# Editing a minibinder against YgiN

The target is the quinol monooxygenase YgiN from Microbulbifer.

Target sequence: MDGYTVSVVFEANNDQVEEMEEVVKDVYLPSIRESGMREYRWYRSRQNPNTFLLFMTWDSQAAFQAHVNTPHIQKAEADFVSKGILVKPAPESYWQYIKP

Starting binder sequence: MSISEEVNKLIDEAFEKGGGKITVDELIKAAKKLIDYYKKNGISPKERAAKNLEVMLKDLKESYAMGEINQRQLKLYAAYIRKKAKVLEEIAAQ

Computed backbone of the complex, before any changes:
């Protein structure tokens, strides 16, 4: 089936880009090893150096919800708050595959 | 009672009243209390914590208007508001 695609835009505070990069490194390998993972790609904005994009696709919405509940994602979310890494909670967008 | 304790109490009571859930209106109320606090204490709106609080509140209102905000996201906003209360309180004490 089409899977469940989510994009997330992270805006790091100016002095927290290196901390954001460490979070990306910490979550990458555990995330790509999760059951139901199809795509899990991080990008830097070419226009705004403090902005990161995560683009991911899971087998289902339930697989995405399981991903959110993993220890490595829970730790990342806690670190975002405690270390003041992000300007605000990162907005999520949900996408449907269009097969032309 | 410190601003951190006041904000935490507002958020804690909201979660208890909502059976573990919180509403956008309750988060906006807590955020506005914190905005009033930093202004009353002479903290510049250009201060990172104050600026980010204002950005976050605007984002929360826009997301609510679109009908695309869920409890996990609302709980994240609650955590950010609690953190901002602590940071702004520390700045005010300097």
């Amino acid at each position: 089936m089409d899977g469940y695609t989510v994009s997330v835009v992270f805006e790091a505070n100016n002095d927290q880009v290196e901390e954001m990069e460490e979070v990306v490194k910490d979550v990458y390998l555990p995330s790509i090893r999760e059951s139901g993972m199809r795509e899990y790609r991080w990008y830097r904005s070419r226009q705004n150096p403090n902005t990161f994009l995560l683009f991911m696709t899971w087998d289902s919405q339930a697989a995405f919800q399981a991903h959110v509940n993993t220890p490595h994602i829970q730790k990342a979310e806690a670190d975002f708050v405690s270390k003041g890494i992000l300007v605000k909670p990162a907005p999520e967008s949900y996408w449907q595959y269009i097969k032309p | 009672m410190s601003i951190s304790e006041e904000v935490n109490k507002l958020i804690d009571e909201a979660f208890e009243k909502g059976g573990g859930k919180i509403t956008v209106d309750e988060l906006i109320k807590a955020a506005k209390k914190l905005i009033d606090y930093y202004k009353k204490n002479g903290i510049s709106p250009k201060e990172r914590a104050a600026k980010n609080l204002e950005v976050m509140l605007k984002d929360l209102k826009e997301s609510y208007a679109m009908g695309e905000i869920n409890q996990r996201q609302l709980k994240l906003y609650a955590a950010y508001i609690r953190k901002k209360a602590k940071v702004l309180e520390e700045i005010a004490a300097q």

All structures and outcomes here come from computed predictions, not from measurements.

## Ser63Arg+Tyr80Phe

Problem: Is Ser63Arg+Tyr80Phe predicted to hold the target more firmly than the template, the best design so far, which for now is the starting binder?

Solution: Yes, more firmly in the model. Binder Arg63 reaches target Pro91, whereas serine had no lasting partner. Binder Phe80 keeps tyrosine's packing against target Lys88 and Pro89 and adds Val87. A ring without a hydroxyl may suit this largely nonpolar patch, though either edit could account for the gain. Both enter the template.

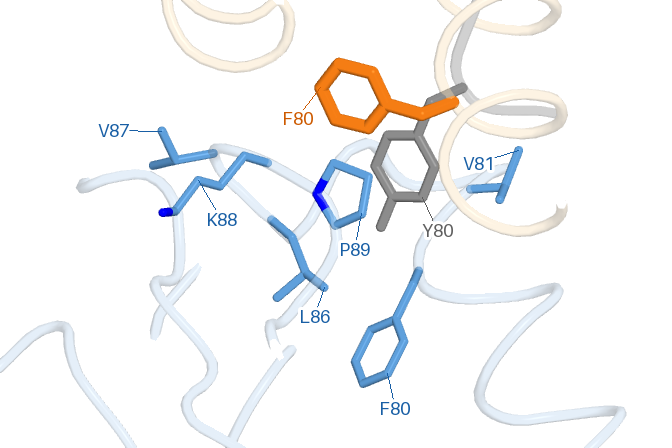
Tyr80Phe near target Val87, Lys88 and Pro89, with the old side chain gray, the new one orange and target residues blue. Dashes in these pictures mark polar contacts in a single prediction; only those that persist from model to model count as bonds in the text.

## Arg48Ala+Phe80Val

Problem: Is the Arg48Ala+Phe80Val candidate expected to bind the target worse?

Solution: Yes, far worse, with no reliable binding arrangement predicted. Alanine cannot reproduce binder Arg48's salt bridge to target Asp15, and valine lacks the ring that lay against target Val87, Lys88 and Pro89. Either loss could be responsible. The template stands.

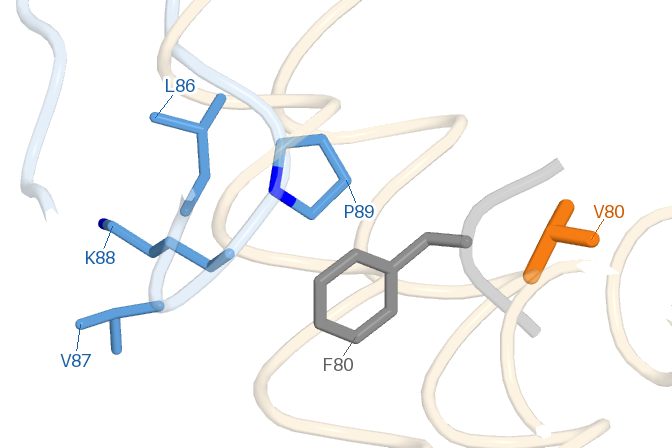
Phe80Val overlaid on the template's pose, near target Val87, Lys88 and Pro89.

## Arg72Lys+Gln73Ile

Problem: Does Arg72Lys+Gln73Ile leave predicted binding better or worse than the template's?

Solution: Far worse, and the model cannot place the binder with confidence. In the template, binder Arg72 bridges target Glu77 and Glu92, while binder Gln73 hydrogen-bonds to the Glu92 backbone. Lysine keeps the charge but lacks arginine's broad guanidinium group, and isoleucine's side chain cannot hydrogen-bond, so this polar network probably suffers. Neither edit is kept.

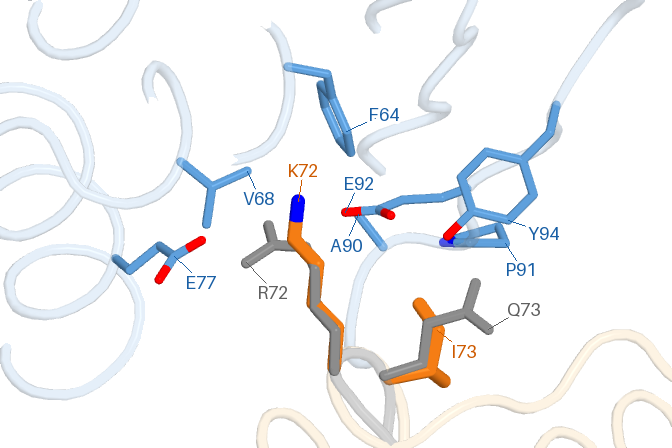
Arg72Lys+Gln73Ile overlaid on the template's pose, near target Val68, Glu77 and Glu92.

## Ala79Gly+Phe80Tyr

Problem: Would you expect Ala79Gly+Phe80Tyr to hold the target more firmly than the template does?

Solution: No, much less firmly, as modelled. Binder Tyr80 still lies against target Val87, Lys88 and Pro89 and even hydrogen-bonds to the Val87 backbone, while Gly79 gives up only a faint touch on target Val81. The contacts hardly explain the drop; glycine may destabilize helix 4, or the hydroxyl may be costly to bury. The template stays.

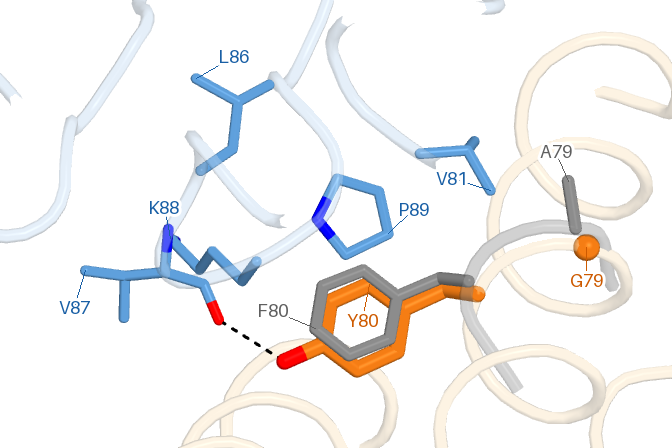
Ala79Gly+Phe80Tyr beside target Val81, Val87, Lys88 and Pro89.

## Leu34Ala+Ala65Gly

Problem: Is the Leu34Ala+Ala65Gly candidate predicted to bind worse?

Solution: No, it is predicted to bind better. Neither binder position, 34 in helix 2 or 65 in helix 3, touches the target consistently before or after. Elsewhere, binder Gln73 gains a hydrogen bond to target Tyr94, perhaps through a small shift of the helices, but the cause is unclear. Both edits join the template.

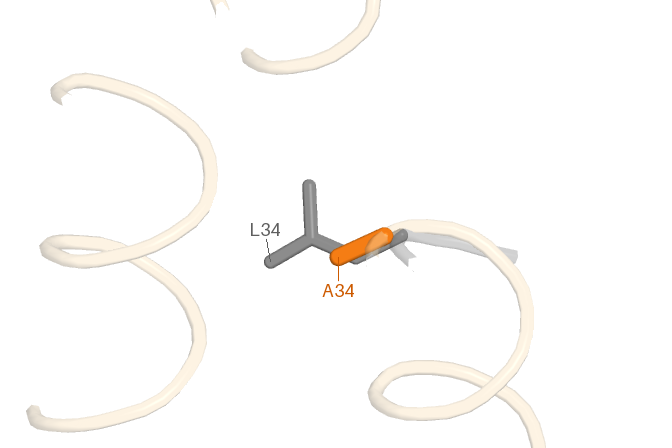
Leu34Ala, with no target residue near enough to draw.

## Asp59Ser+Arg63Lys

Problem: Is modelled binding better or worse with Asp59Ser+Arg63Lys?

Solution: Far worse in the model. In helix 3, binder Ser59 still touches target Lys88 but loses aspartate's salt bridge to it. Binder Lys63 only grazes target Pro91, where arginine rested. Lost charge pairing and looser packing plausibly add up, and both edits are dropped.

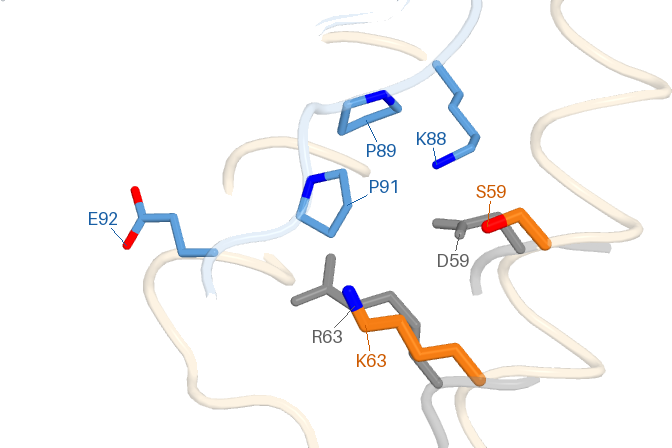
Asp59Ser+Arg63Lys beside target Lys88, Pro89, Pro91 and Glu92.

## Met56Asp+Arg63Tyr

Problem: Does Met56Asp+Arg63Tyr give a firmer predicted hold than the template has?

Solution: No, the predicted hold is weaker. Binder Met56 lay against target Pro89, whereas aspartate only skims that loop, and binder Tyr63 loses arginine's contact with target Pro91. A short, charged side chain probably matches proline's nonpolar ring poorly, though its effect is not isolated. The template is unchanged.

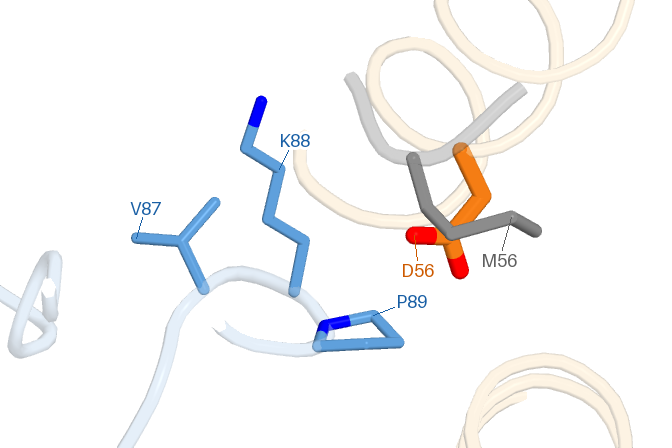
Met56Asp beside target Val87, Lys88 and Pro89.

## Phe80Leu

Problem: Should we expect the Phe80Leu candidate to bind worse?

Solution: Yes, predicted binding is far worse. Binder Leu80 touches target Val81 and Pro89 but gives up Val87 and Lys88, and nearby binder Lys83 loses its packing with target Val81 and Ser82. This lone edit suggests that hydrophobicity is not enough and that the site needs a broad, flat ring. Phenylalanine stays.

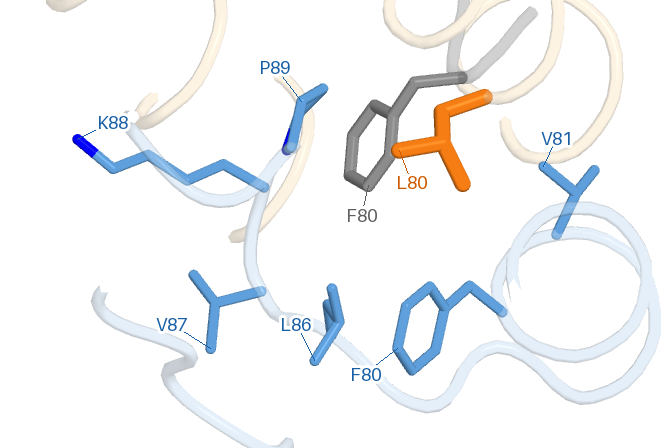
Phe80Leu among target Val81, Val87, Lys88 and Pro89.

## Asp59Gly+Leu76Arg

Problem: Does Asp59Gly+Leu76Arg make computed binding better or worse?

Solution: Neither; computed binding looks about equal. Binder Gly59 loses the salt bridge to target Lys88. Binder Arg76, replacing a leucine in only light contact, forms salt bridges with target Glu77 and Glu92, while binder Arg72 loses its own to Glu77. Gains and losses may cancel. The template is retained.

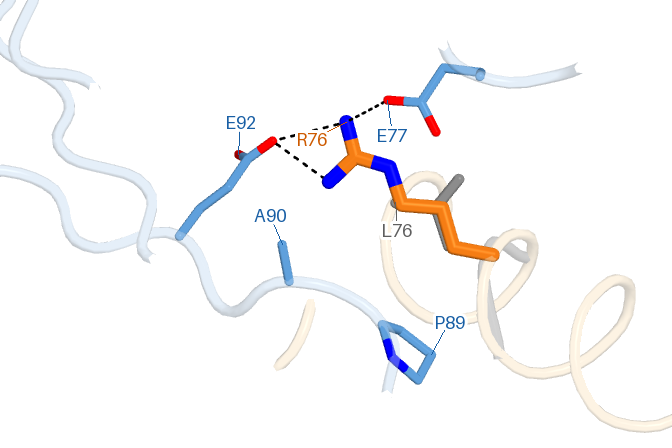
Leu76Arg beside target Glu77, Pro89 and Glu92.

## Arg48Lys+Arg72Phe

Problem: Is the target predicted to be held more firmly after Arg48Lys+Arg72Phe?

Solution: No, far less firmly in the prediction. Binder Lys48 preserves the salt bridge to target Asp15 and adds a hydrogen bond to Gln16. Binder Phe72 leans on target Glu92 but cannot pair with its charge or that of Glu77. This makes position 72 the likelier cause. Neither edit carries forward.

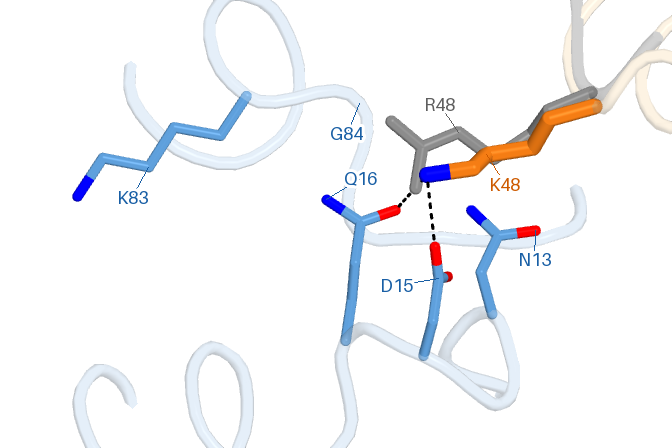
Arg48Lys beside target Asn13, Asp15 and Gln16.

## Asp59Gly+Ala79Met

Problem: Will the Asp59Gly+Ala79Met candidate bind worse in the model?

Solution: Yes, modelled binding is worse. Binder Met79 settles against target Val81, which alanine only brushed, but Gly59 again forfeits the salt bridge to target Lys88. The extra packing apparently cannot make up for the lost charge or for glycine's flexibility in a helix. The template stands.

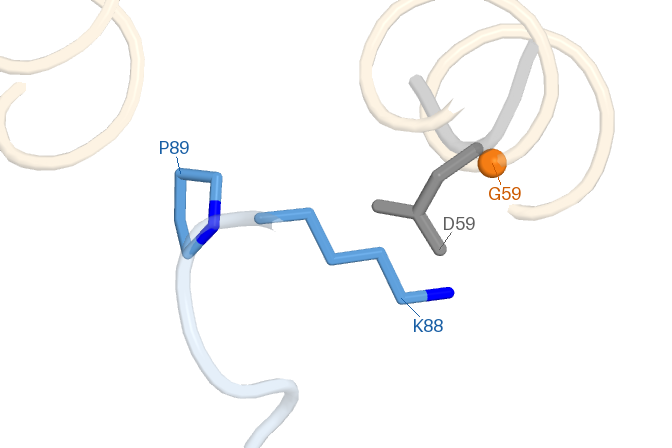
Asp59Gly beside target Lys88 and Pro89.

## Asp59Asn+Leu76Asp

Problem: Would Asp59Asn+Leu76Asp be expected to bind better or worse than the template?

Solution: Far worse, with no dependable complex predicted. Binder Asn59 lacks the charge that paired with target Lys88, and binder Asp76 would put an acid near target Glu77. Lost attraction and new repulsion are both reasonable explanations. The edits are discarded.

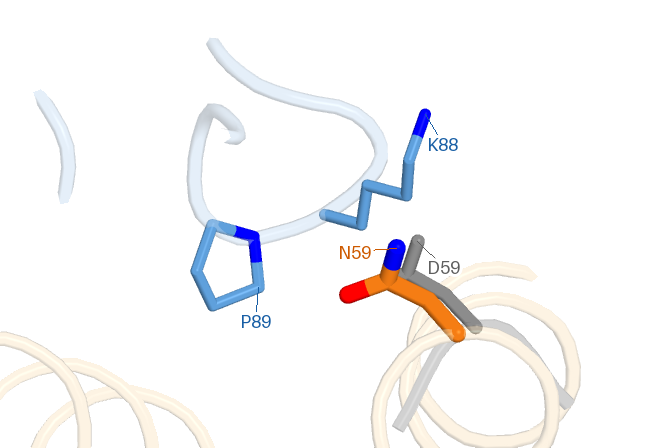
Asp59Asn with target Lys88 and Pro89.

## Lys84Arg

Problem: Does Lys84Arg leave the target more firmly bound in the model?

Solution: Yes, more firmly, as predicted. In helix 4, binder Lys84 only grazed target Gly84. Arginine hydrogen-bonds to the backbone of target Leu86 and Val87, probably because its longer, forked side chain can reach the loop's carbonyl oxygens. Other contacts shift too: binder Met56 gains target Lys88, while binder Gln73 loses its bond to target Tyr94. Arg84 enters the template.

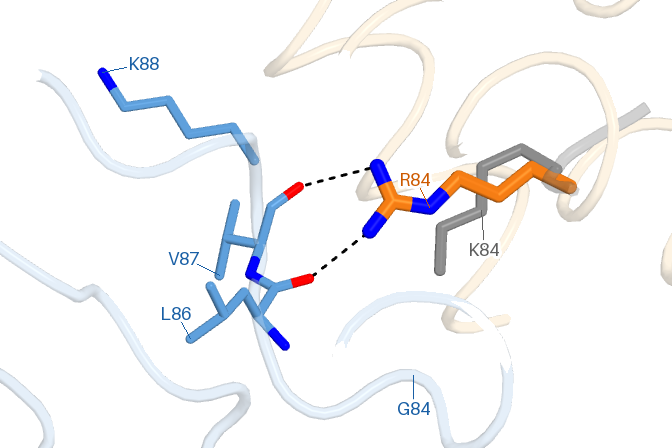
Lys84Arg beside target Gly84, Leu86 and Val87.

## Asn52Glu+Phe80Leu

Problem: Is the Asn52Glu+Phe80Leu candidate expected to bind worse?

Solution: Yes, far worse by prediction. Binder Glu52 keeps a hydrogen bond to target Asn13 but loses packing with Val87. Binder Leu80 retains target Val81 and Pro89 while losing target Phe80, Leu86 and Lys88, and binder Arg84's backbone bonds disappear. Given its earlier result alone, leucine may be enough to explain this. The template stays.

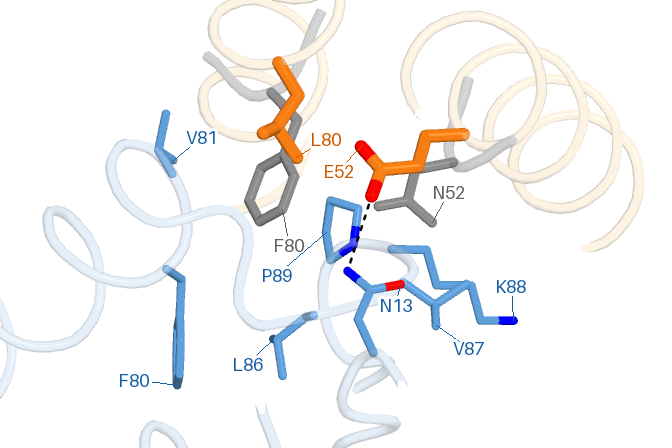
Asn52Glu+Phe80Leu among target Asn13, Phe80, Val81, Val87 and Pro89.

## Arg72Glu+Leu76Val

Problem: Is predicted binding better or worse after Arg72Glu+Leu76Val?

Solution: Far worse; the model finds no convincing placement. Binder Glu72 would face target Glu77 and Glu92, likely turning attraction into repulsion. The shorter Val76 may also miss leucine's contacts with target Glu77 and Pro89. Neither edit is adopted.

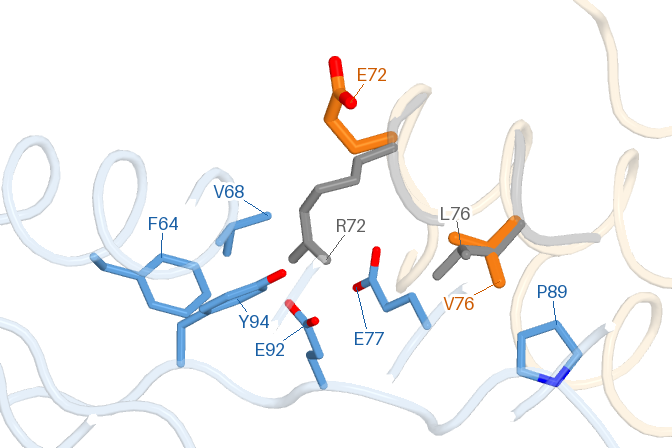
Arg72Glu+Leu76Val overlaid on the template's pose, near target Glu77, Pro89 and Glu92.

## Leu76Tyr+Lys83Trp

Problem: Would you predict a firmer hold on the target with Leu76Tyr+Lys83Trp?

Solution: No, the computed hold is much weaker. Binder Tyr76 hydrogen-bonds to target Glu77, and binder Trp83 to the backbone of target Val81 and Ser82. However, position 76 loses target Pro89, binder Phe80 parts from target Phe80, and binder Arg84 loses its bond to target Val87. The bulky rings may gain their own contacts at their neighbours' expense. The template is unchanged.

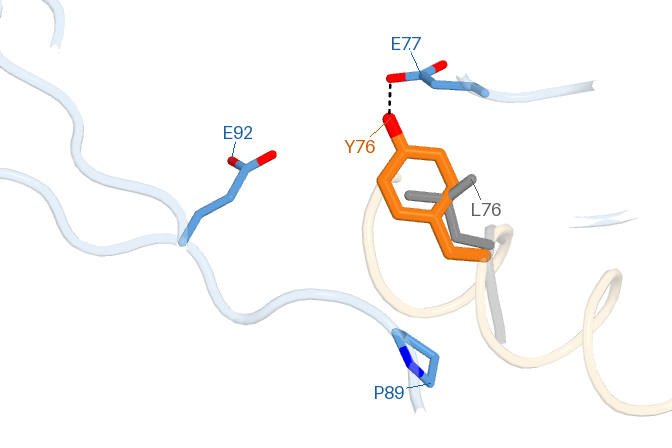
Leu76Tyr beside target Glu77, Pro89 and Glu92.

## Ala79Glu+Phe80Ile

Problem: Is the Ala79Glu+Phe80Ile candidate predicted to bind worse?

Solution: Yes, far worse in the model. Binder Ile80 keeps only target Pro89 from the wide patch that phenylalanine covered. Binder Glu79 still meets target Val81, but brings a charge to a nonpolar partner. Both could contribute, and both are dropped.

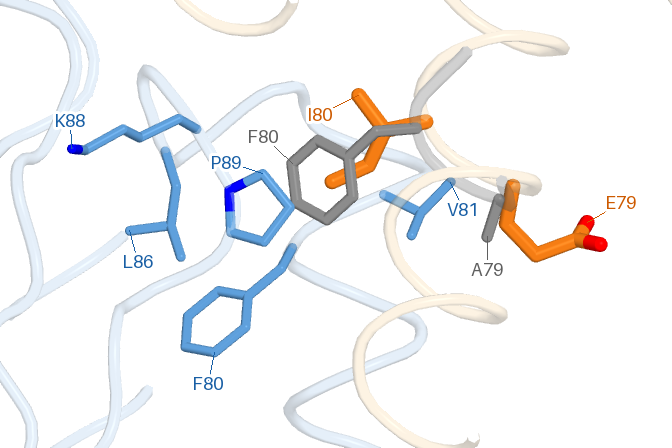
Ala79Glu+Phe80Ile among target Phe80, Val81, Leu86 and Pro89.

## Phe80Trp

Problem: Does Phe80Trp leave modelled binding better or worse than the template's?

Solution: Far worse, as modelled. Binder Trp80 lies along target Leu86 through Pro89 but no longer meets target Phe80 or Val81, and binder Arg84 loses its bond to target Val87. The larger ring seems unable to sit where phenylalanine does, so aromaticity alone appears insufficient. Phenylalanine remains.

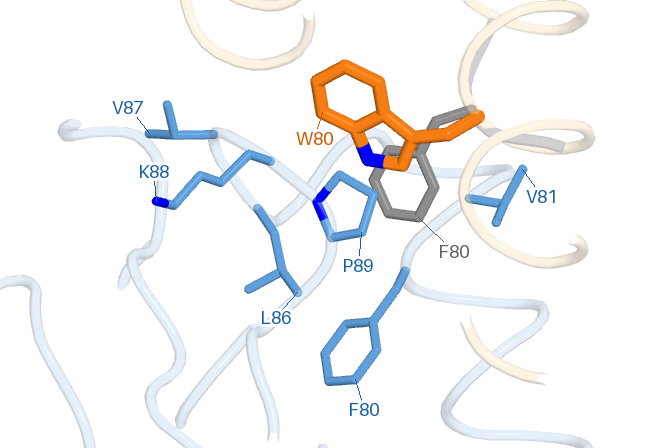
Phe80Trp among target Phe80, Val81 and Leu86 through Pro89.

## Asp59Ser+Arg72Gln

Problem: Is Asp59Ser+Arg72Gln expected to hold the target more firmly than the template does?

Solution: No, far less firmly, and the predicted placement is uncertain. Neutral side chains replace the binder's salt-bridging partners for target Lys88, Glu77 and Glu92. Polarity without charge seems inadequate, though the effects of the edits cannot be separated. Neither is kept.

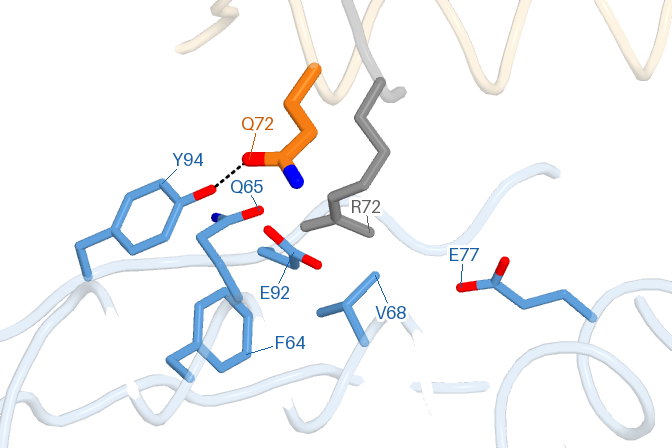
Arg72Gln overlaid on the template's pose, near target Val68, Glu77 and Glu92.

## Leu34Ala+Ser63Arg+Ala65Gly+Tyr80Phe+Lys84Arg

The best design carries these edits. It is predicted to bind far better than the starting binder, with a confidently modelled interface.

Final binder sequence: MSISEEVNKLIDEAFEKGGGKITVDELIKAAKKAIDYYKKNGISPKERAAKNLEVMLKDLKERYGMGEINQRQLKLYAAFIRKRAKVLEEIAAQ

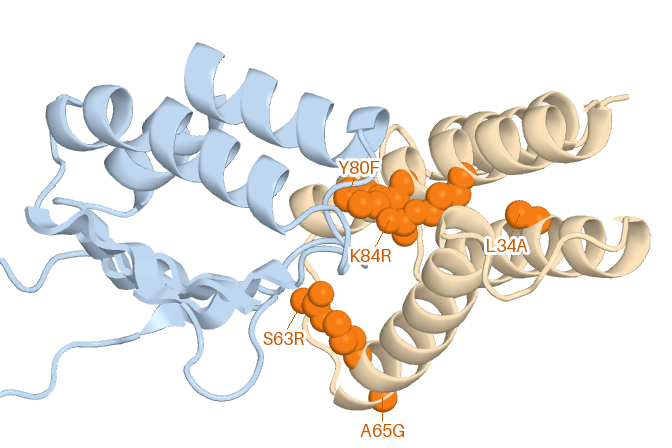
The final complex, with the target pale blue, the binder pale orange and side chains that differ from the start as orange spheres.

The predictions favor an interface built from binder helices 3 and 4 around the target loop containing Val87, Lys88 and Pro89. The clearest preferences come from single edits. Binder position 80 favors phenylalanine, which spans target Phe80, Val81, Leu86, Lys88 and Pro89, over leucine or tryptophan. Binder position 84 favors arginine, which bonds to the loop's backbone, over lysine.

Paired edits give less certain support to arginine at binder position 72 for target Glu77 and Glu92, aspartate at 59 for target Lys88, and nonpolar methionine at 56 for target Pro89. A positive side chain at binder position 48 preserves the pairing with target Asp15. The edits at 34, 63 and 65 make no steady contact in the final complex, so their individual value remains open.

The predictions argue against removing or reversing the charge at binder position 72, and against losing Asp59, which is tolerated only alongside Leu76Arg. Candidates with acids at 56, 76 or 79, or bulky rings at both 76 and 83, also fare worse. Added hydrogen bonds do not by themselves ensure better predicted binding, so weigh each new contact against those it displaces.